# Designing a minibinder against a 3-hydroxyacyl-ACP dehydratase

The target is a 3-hydroxyacyl-ACP dehydratase from Desulfuromonadales, or possibly one domain of it.

Target sequence: MNRMRKAIIASAVGPVELAEGSGKQSFSFDETFLGFAGHFPGYPILPGVLQNLLAQVVSEQVISDPVEFRAIQRAKFSRQLRPGDQIEVEVICRDKEGALYCATKMRVGSEEASSFTLILEKKATT

The site includes the target's N-terminus, a loop around H39 and F40, a helix carrying G48 through Q56, and a mostly strand-like stretch from E68 to F77.

The starting binder has 78 residues: RNPNYLVFPEPADPKDPDDVTIDVKYDKKKDRWVVPGFTVVPKNPELLKALPPIPGATAEVATRDGKTYIITALPIDD

Predicted complex (target, then binder):
């Protein structure tokens, strides 16, 4: 597990709330989170690639099999995520022809900050 | 084990956010990532300063519709 994954997991506000094929987990990052480094001086914003990684971390808890990232579809960012925001990550994962489509919504309070679908493939067991 | 990467473009200017949808996919046949609608351009070191300090992370500069983006490839595992 790399440093970024460890820092994300340590920033969880509570455990994932699991249901069949779905999960919801909240995160909060302060200004010292390494994902803000250089992005941007004086105005920290959570990078979009790390929003994708947040969703993968939550999706991996929903999916019992090991998975690999393959695609992102229809990514839209409507609100910047900043230090101190409590970020609710909700994923709904559906199996479609051997790939897992994990529809993600990220919110701060009632305000949607981003939405996208992660497409994951189960790792071959060999 | 082979590391897996997240690949994603984001606007280089935080004051000019993108409200247009973005797609990314891995092309298994060509063993490379495809970001439809983006044109990779020569690297600009000043724009690449926003790369998160993660070992193995890389970035490219790209354009779409006259806007500059940074396409980040971020390792998911060690």
């Amino acid at each position: 597990m790399n440093r970024m994954r460890k820092a994300i997991i340590a920033s969880a506000v509570g455990p994932v709330e699991l249901a069949e094929g779905s999960g919801k987990q909240s995160f909060s990052f302060d200004e010292t989170f390494l994902g803000f480094a250089g992005h941007f001086p004086g105005y920290p914003i959570l990078p979009g690639v790390l929003q994708n990684l947040l969703a993968q971390v939550v999706s991996e808890q929903v999916i019992s099999d090991p998975v690999e990232f393959r695609a992102i579809q229809r990514a839209k960012f409507s609100r910047q995520l900043r230090p101190g925001d409590q970020i609710e990550v909700e994923v709904i994962c559906r199996d479609k022809e051997g790939a897992l489509y994990c529809a993600t919504k990220m919110r701060v309070g009632s305000e949607e900050a981003s939405s996208f679908t992660l497409i994951l493939e189960k790792k071959a067991t060999t | 084990r082979n590391p897996n990467y997240l690949v994603f473009p984001e606007p280089a200017d935080p004051k000019d956010p993108d409200d247009v949808t973005i797609d990314v996919k891995y092309d298994k046949k060509k063993d490379r990532w495809v970001v439809p609608g983006f044109t990779v351009v020569p690297k600009n070191p000043e724009l690449l300063k926003a790369l998160p300090p993660i070992p193995g992370a890389t970035a490219e500069v790209a354009t779409r519709d006259g806007k500059t983006y940074i396409i980040t490839a971020l390792p998911i595992d060690d």

All structures and binding effects here are computed, and none is an experimental measurement. Each round swaps binder residues in the template, the best design so far, and compares the result with it.

## 1. Y5->E + P53->A

Binder Y5, on the first strand, grazes target F69, while loop residue P53 rests against target A37. What happens when they become glutamate and alanine?

Prediction: The pair is computed to be strongly unfavorable, and the binder cannot be placed reliably. Added charge near a phenyl ring or a looser loop could be responsible.

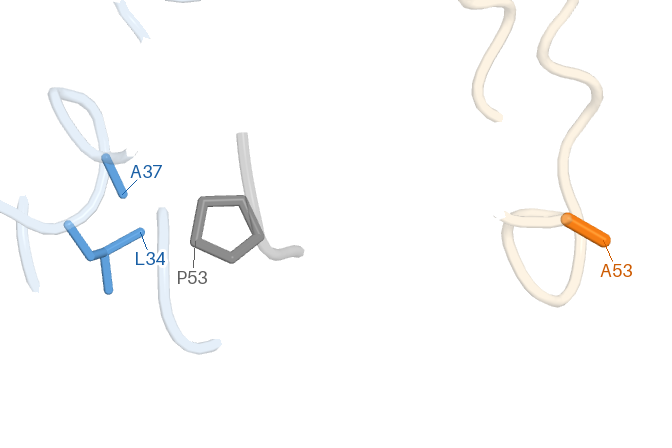
P53->A near target L34 and A37, with the variant laid onto the earlier pose, the old side chain gray, the new one orange and target residues blue. Here and below, any dashes link polar atoms that lie close in one sampled model; the text follows the consensus of the predictions, so the two can differ.

## 2. P14->N + I22->Y

Binder P14 lies against target F40 and hydrogen-bonds through its backbone to target Q80. On the second strand, I22 pairs backbone to backbone with target R74 and A75. How do asparagine and tyrosine fare?

Prediction: This variant comes out behind. N14 keeps the F40 contact but loses the Q80 bond. Y22 meets target F69 and I72 instead of its old partners, and binder Y26 loses its backbone pairing with target R70, suggesting that the strand has shifted.

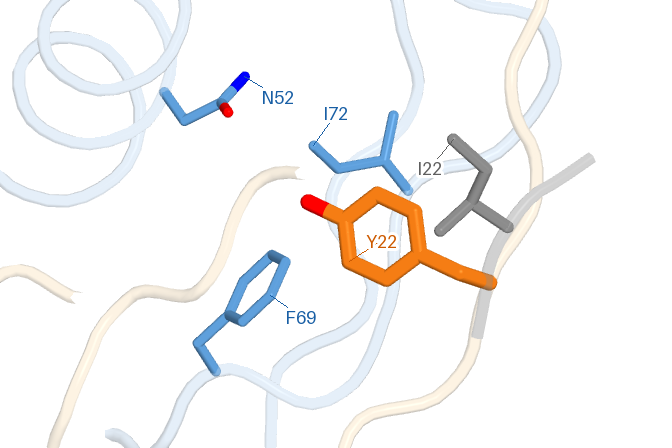
I22->Y with target N52, F69 and I72, the old binder laid onto the new pose.

## 3. D23->W + L74->Y

Binder D23 hydrogen-bonds to the backbone of target R74, and binder L74 leans on target V49. What do aromatic rings do here?

Prediction: The swaps are predicted to be harmful, leaving the binding mode uncertain. Tryptophan may forfeit the hydrogen bond, or tyrosine may crowd the target helix.

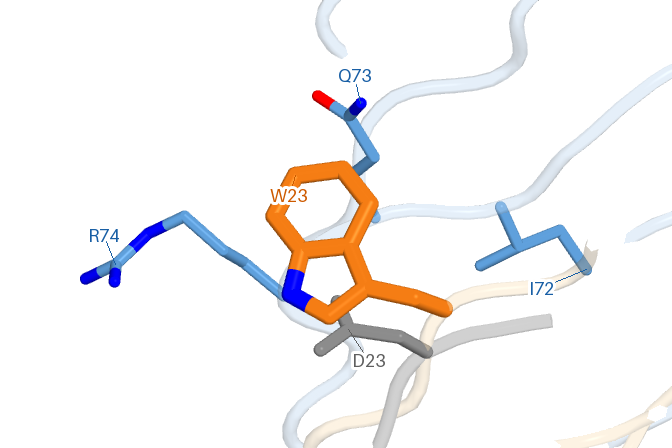
D23->W with target I72, Q73 and R74, the variant laid onto the earlier pose.

## 4. F8->D

Binder F8, on the first strand, nestles among target G48, V49, I72, A75 and F77. How does aspartate compare?

Prediction: Predicted affinity decreases sharply, and no dependable arrangement emerges. A short, charged side chain probably pays heavily for shedding water in this largely nonpolar pocket.

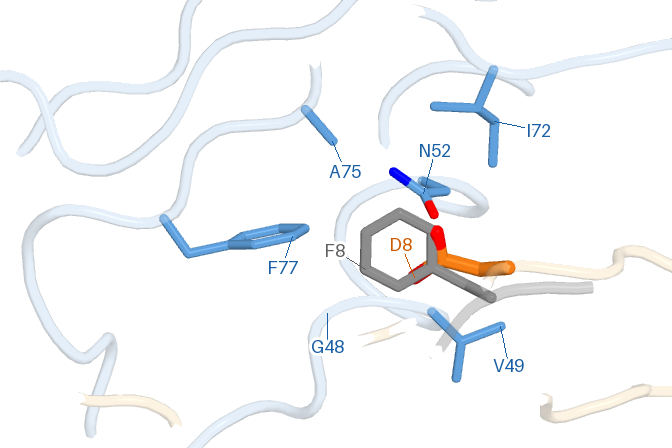
F8->D among target G48, V49, N52, I72, A75 and F77.

## 5. L6->V + V7->W

Binder L6 sits against target N52, L53 and F69, while V7 only brushes target F69 and I72. What follows from shrinking one and enlarging the other?

Prediction: The combination is predicted to be highly deleterious, with no trustworthy placement. Valine may lack leucine's reach, or tryptophan may be too bulky.

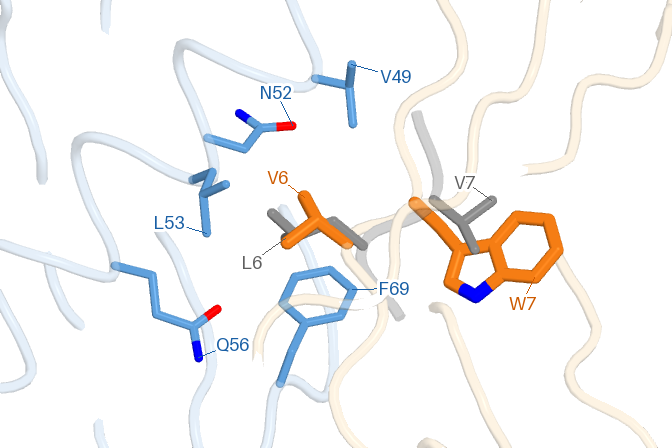
L6->V + V7->W near target V49, N52, L53, Q56 and F69.

## 6. I22->L

Binder I22 pairs with the backbone of target R74 and A75. Does its isomer leucine behave differently?

Prediction: Leucine comes out behind. The pairing survives, so the contacts do not explain the result. Isoleucine branches at its beta carbon, which suits strands, and both leucine and the earlier tyrosine lack that feature.

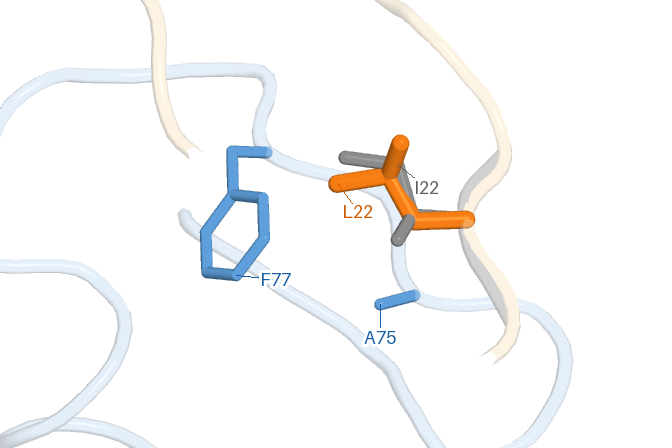
I22->L beside target A75 and F77.

## 7. E10->G

Binder E10 hydrogen-bonds to target H39 and the backbone of target G48, and lies along target P47. What if its side chain is removed?

Prediction: The swap is predicted to be very harmful, and the binder's position becomes uncertain. Glutamate likely acts as a polar anchor at the start of the target helix. Glycine may also loosen the binder strand.

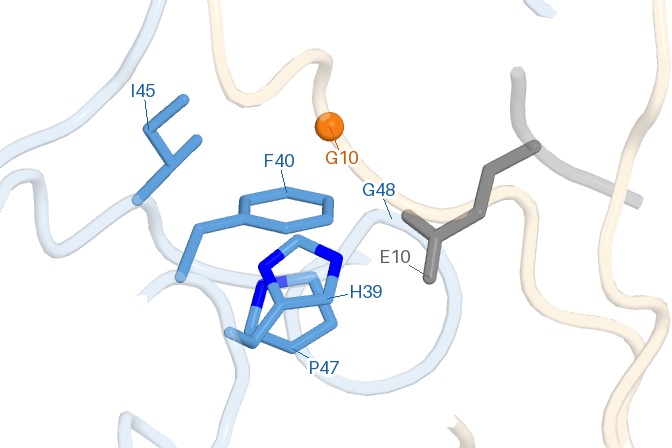
E10->G with target H39, F40, I45, P47 and G48, the variant laid onto the earlier pose.

## 8. V24->Y

Binder V24 shares backbone hydrogen bonds with target I72. What does tyrosine do in its place?

Prediction: It is computed to be unfavorable, and the complex cannot be modelled with assurance. The larger ring may keep the paired strands from sitting close.

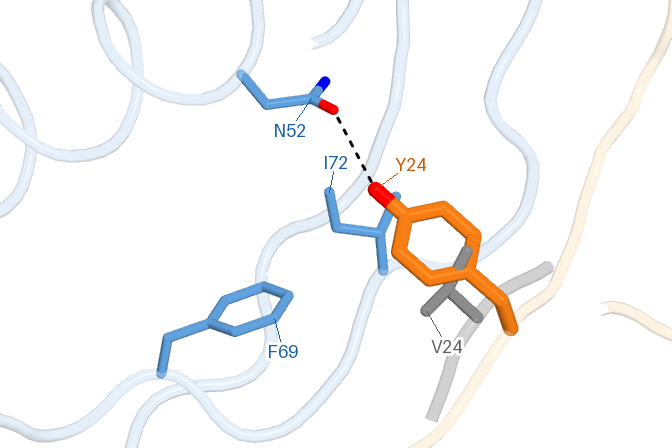
V24->Y near target N52, F69 and I72.

## 9. D18->N + K43->V

Binder D18 just skims target F77, and K43 has no lasting contact with the target. What is the effect of neutralizing these loop residues?

Prediction: Predicted affinity increases, and this variant becomes the template. N18 now settles against target F77, while V43 still has no steady partner. A neutral amide may suit the ring better than a carboxylate, though either swap could account for the gain.

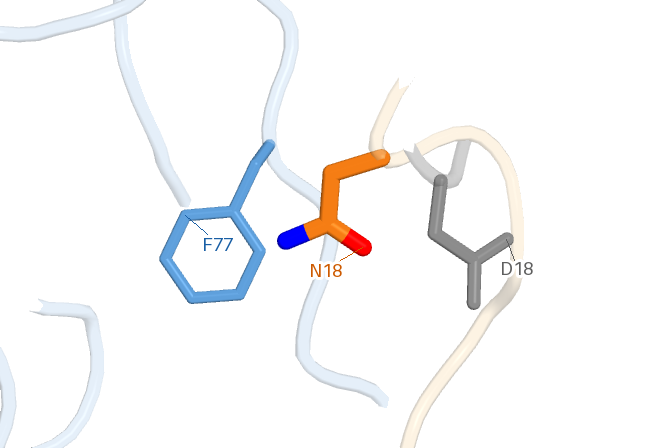
D18->N beside target F77.

## 10. F8->Q + Y26->F

In this template, binder F8 touches target G48, V49, N52, I72, A75 and F77. Binder Y26 pairs with the backbone of target R70 and also rests against that residue. How do glutamine and phenylalanine compare?

Prediction: The pair is predicted to be beneficial, and both swaps enter the template. Q8 retains target G48, V49 and F77, while F26 keeps only the backbone pairing. These reduced contacts do not explain the gain, and neither swap can be credited alone. Glutamine, longer than aspartate and uncharged, may be easier for the pocket to accept.

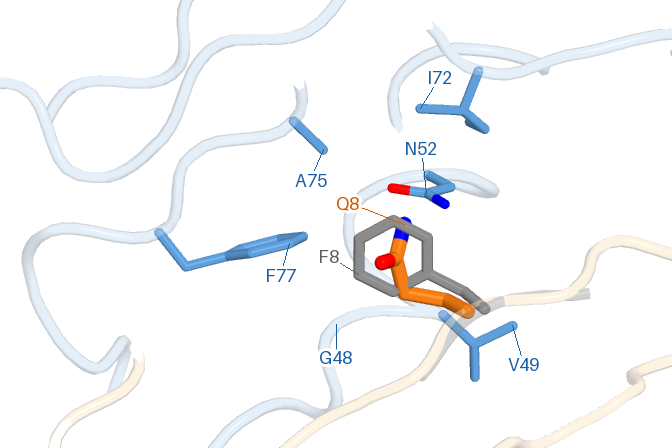
F8->Q among target G48, V49, N52, I72, A75 and F77.

## 11. A50->E

Binder A50, in a helix, lightly touches the target loop from A37 to F40. What does glutamate bring?

Prediction: The swap is predicted to be deleterious. E50 finds no stable partner. Binder P53 loses target L34 and A37, and I54 loses target M4, although P55 picks up target L34. The longer, charged side chain may displace this binder segment.

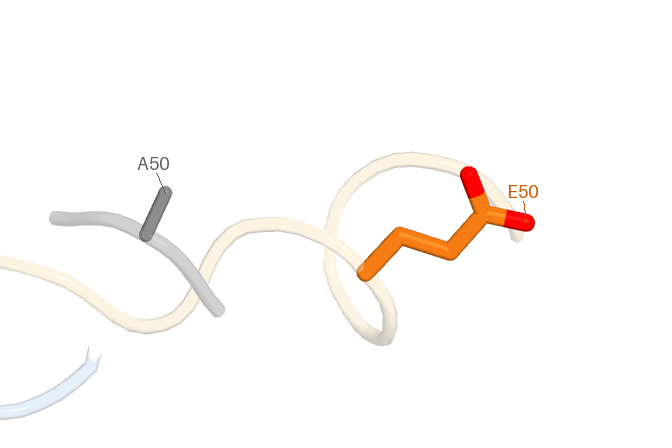
A50->E, with the old binder laid onto the new pose and no target residue close enough to draw.

## 12. K29->D

Binder K29 sits in a loop with no persistent target contact. Does reversing its charge matter?

Prediction: The swap is predicted to be neutral, and the template keeps lysine. D29 also stays clear of the target, which probably explains the indifference.

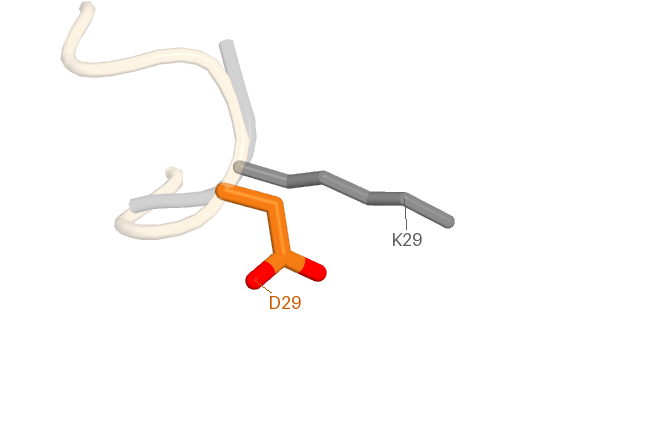
K29->D, with no target residue close enough to draw.

## 13. D78->N

The binder's last residue, D78, lies against target M1 and N2 and hydrogen-bonds to the backbone of N2. How does the corresponding amide perform?

Prediction: Predicted affinity decreases. N78 leaves those partners and only grazes target V67 and K123. Aspartate's charge may help hold the tail beside the target's N-terminus.

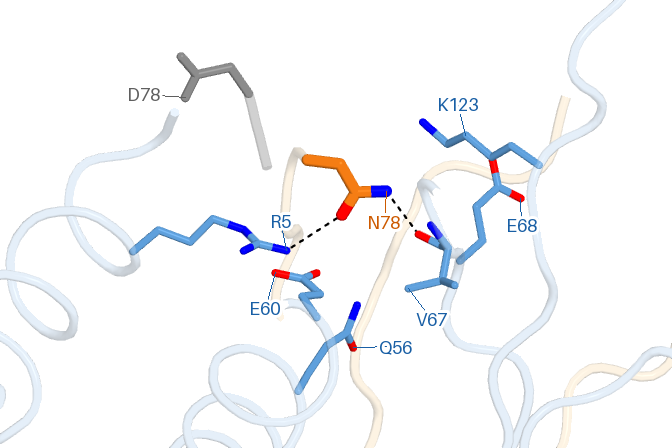
D78->N with target R5, Q56, E60, V67, E68 and K123, the old binder laid onto the new pose.

## 14. P11->A + K49->I

Binder P11 has faint contact with target F40, as K49 does with target A37 and G38. What happens with alanine and isoleucine?

Prediction: The variant comes out far behind. Neither new residue holds a target contact, binder T21 loses target K76, and binder I76 loses target Q56. These changes hardly explain so large a drop, so the swaps may disturb the binder's own shape.

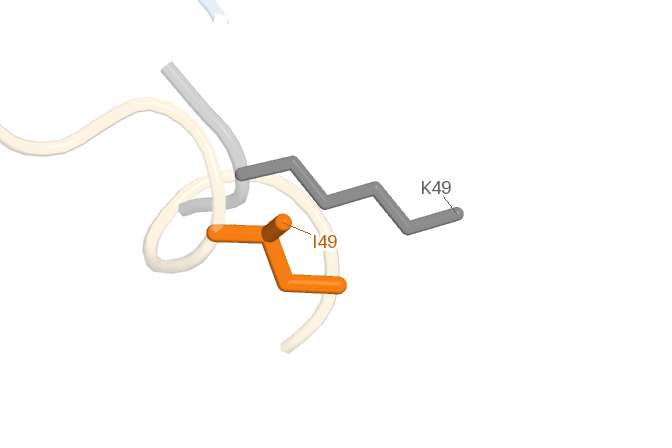
K49->I, with no target residue near enough to appear.

## 15. Q8->I + I76->Q

Binder Q8 contacts target G48, V49 and F77. Binder I76 rests on target Q56 and F69, with a backbone hydrogen bond to target R5. What if the two trade side chains?

Prediction: The exchange is computed to be strongly unfavorable. I8 keeps the same partners, and Q76 retains R5 and F69 while hydrogen-bonding to Q56. Binder T21 loses target K76, and P53 loses target L34. The cause is unclear from these contacts, but a polar group beside F69 or a branched residue in the pocket may fit poorly.

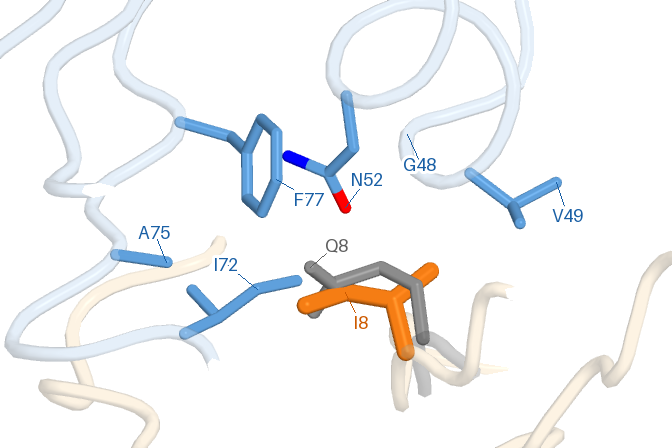
Q8->I among target G48, V49, N52, I72, A75 and F77.

## 16. L6->T + D78->E

Binder L6 touches target N52, L53 and F69, and D78 holds target M1 and N2. How do threonine and glutamate fare?

Prediction: Together they are predicted to be very harmful. T6 meets target V49 and F69 but loses N52 and L53, and E78 only brushes target N2. A new salt bridge from binder D77 to target K123 does not compensate. Like valine, threonine may be too short at position 6, while position 78 may need aspartate's length as well as its charge.

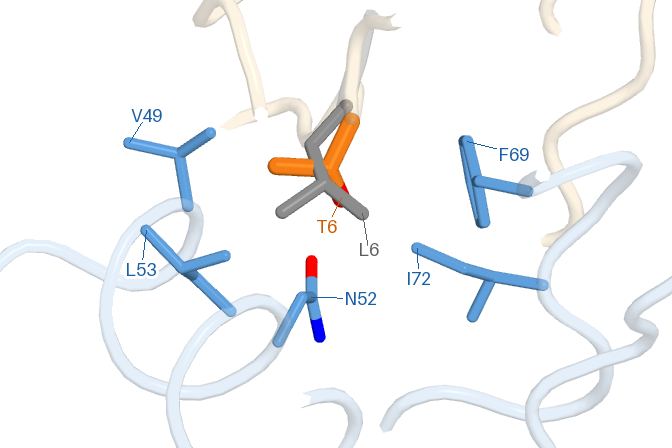
L6->T near target V49, N52, L53, F69 and I72.

## 17. W33->V

Binder W33, on the third strand, lies against target F69 and R70. What does the much smaller valine do?

Prediction: The swap is predicted to be helpful and is carried forward. V33 makes no lasting target contact. Binder P55 replaces P53 against target L34, L74 gains target L50, and I54 loses target M4. Removing the bulky ring may let the binder settle more closely elsewhere.

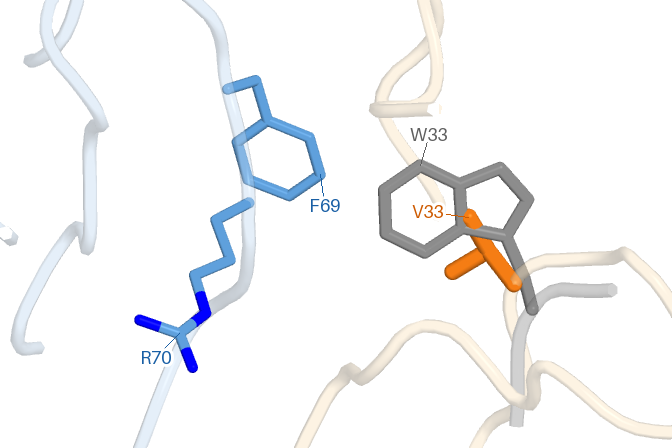
W33->V near target F69 and R70.

## What this target wants

The best design combines F8->Q + D18->N + Y26->F + W33->V + K43->V. It comes out far ahead of the starting binder in the prediction, with a confidently modelled interface in which Q8 also hydrogen-bonds to target N52.

Final sequence: RNPNYLVQPEPADPKDPNDVTIDVKFDKKKDRVVVPGFTVVPVNPELLKALPPIPGATAEVATRDGKTYIITALPIDD

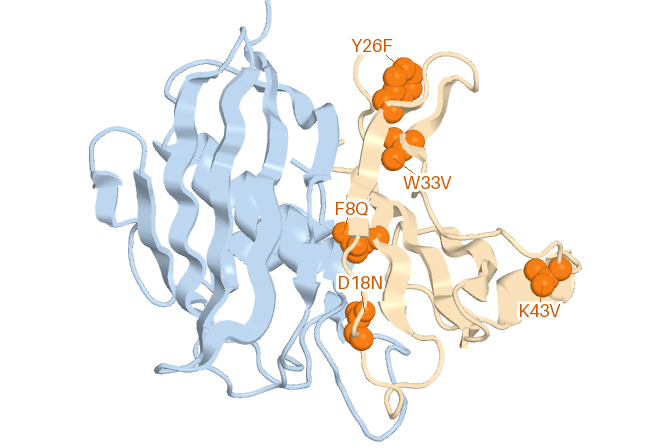
The whole final complex, with the target pale blue, the binder pale orange and side chains that differ from the start as orange spheres.

The predictions favor a binder strand paired with target I72, R74 and A75, carrying compact, beta-branched I22 and V24. On the binder's first strand, they favor glutamate at 10 to bond with target H39 and G48, and uncharged glutamine at 8 beside target V49, N52 and F77. At the binder's tail they favor aspartate at 78, and at 33, valine over tryptophan.

Evidence from paired swaps is less certain, including that for Q8. It supports leucine at binder position 6 against target L53 and F69, asparagine at 18 against target F77, and isoleucine at 76 against target Q56 and F69.

The predictions argue against aspartate at binder position 8, glycine at 10, leucine at 22, tyrosine at 24 and glutamate at 50. They also counsel care with binder P11, P14, K49 and P53 near the target's H39 loop, since each variant that replaces one of them comes out behind.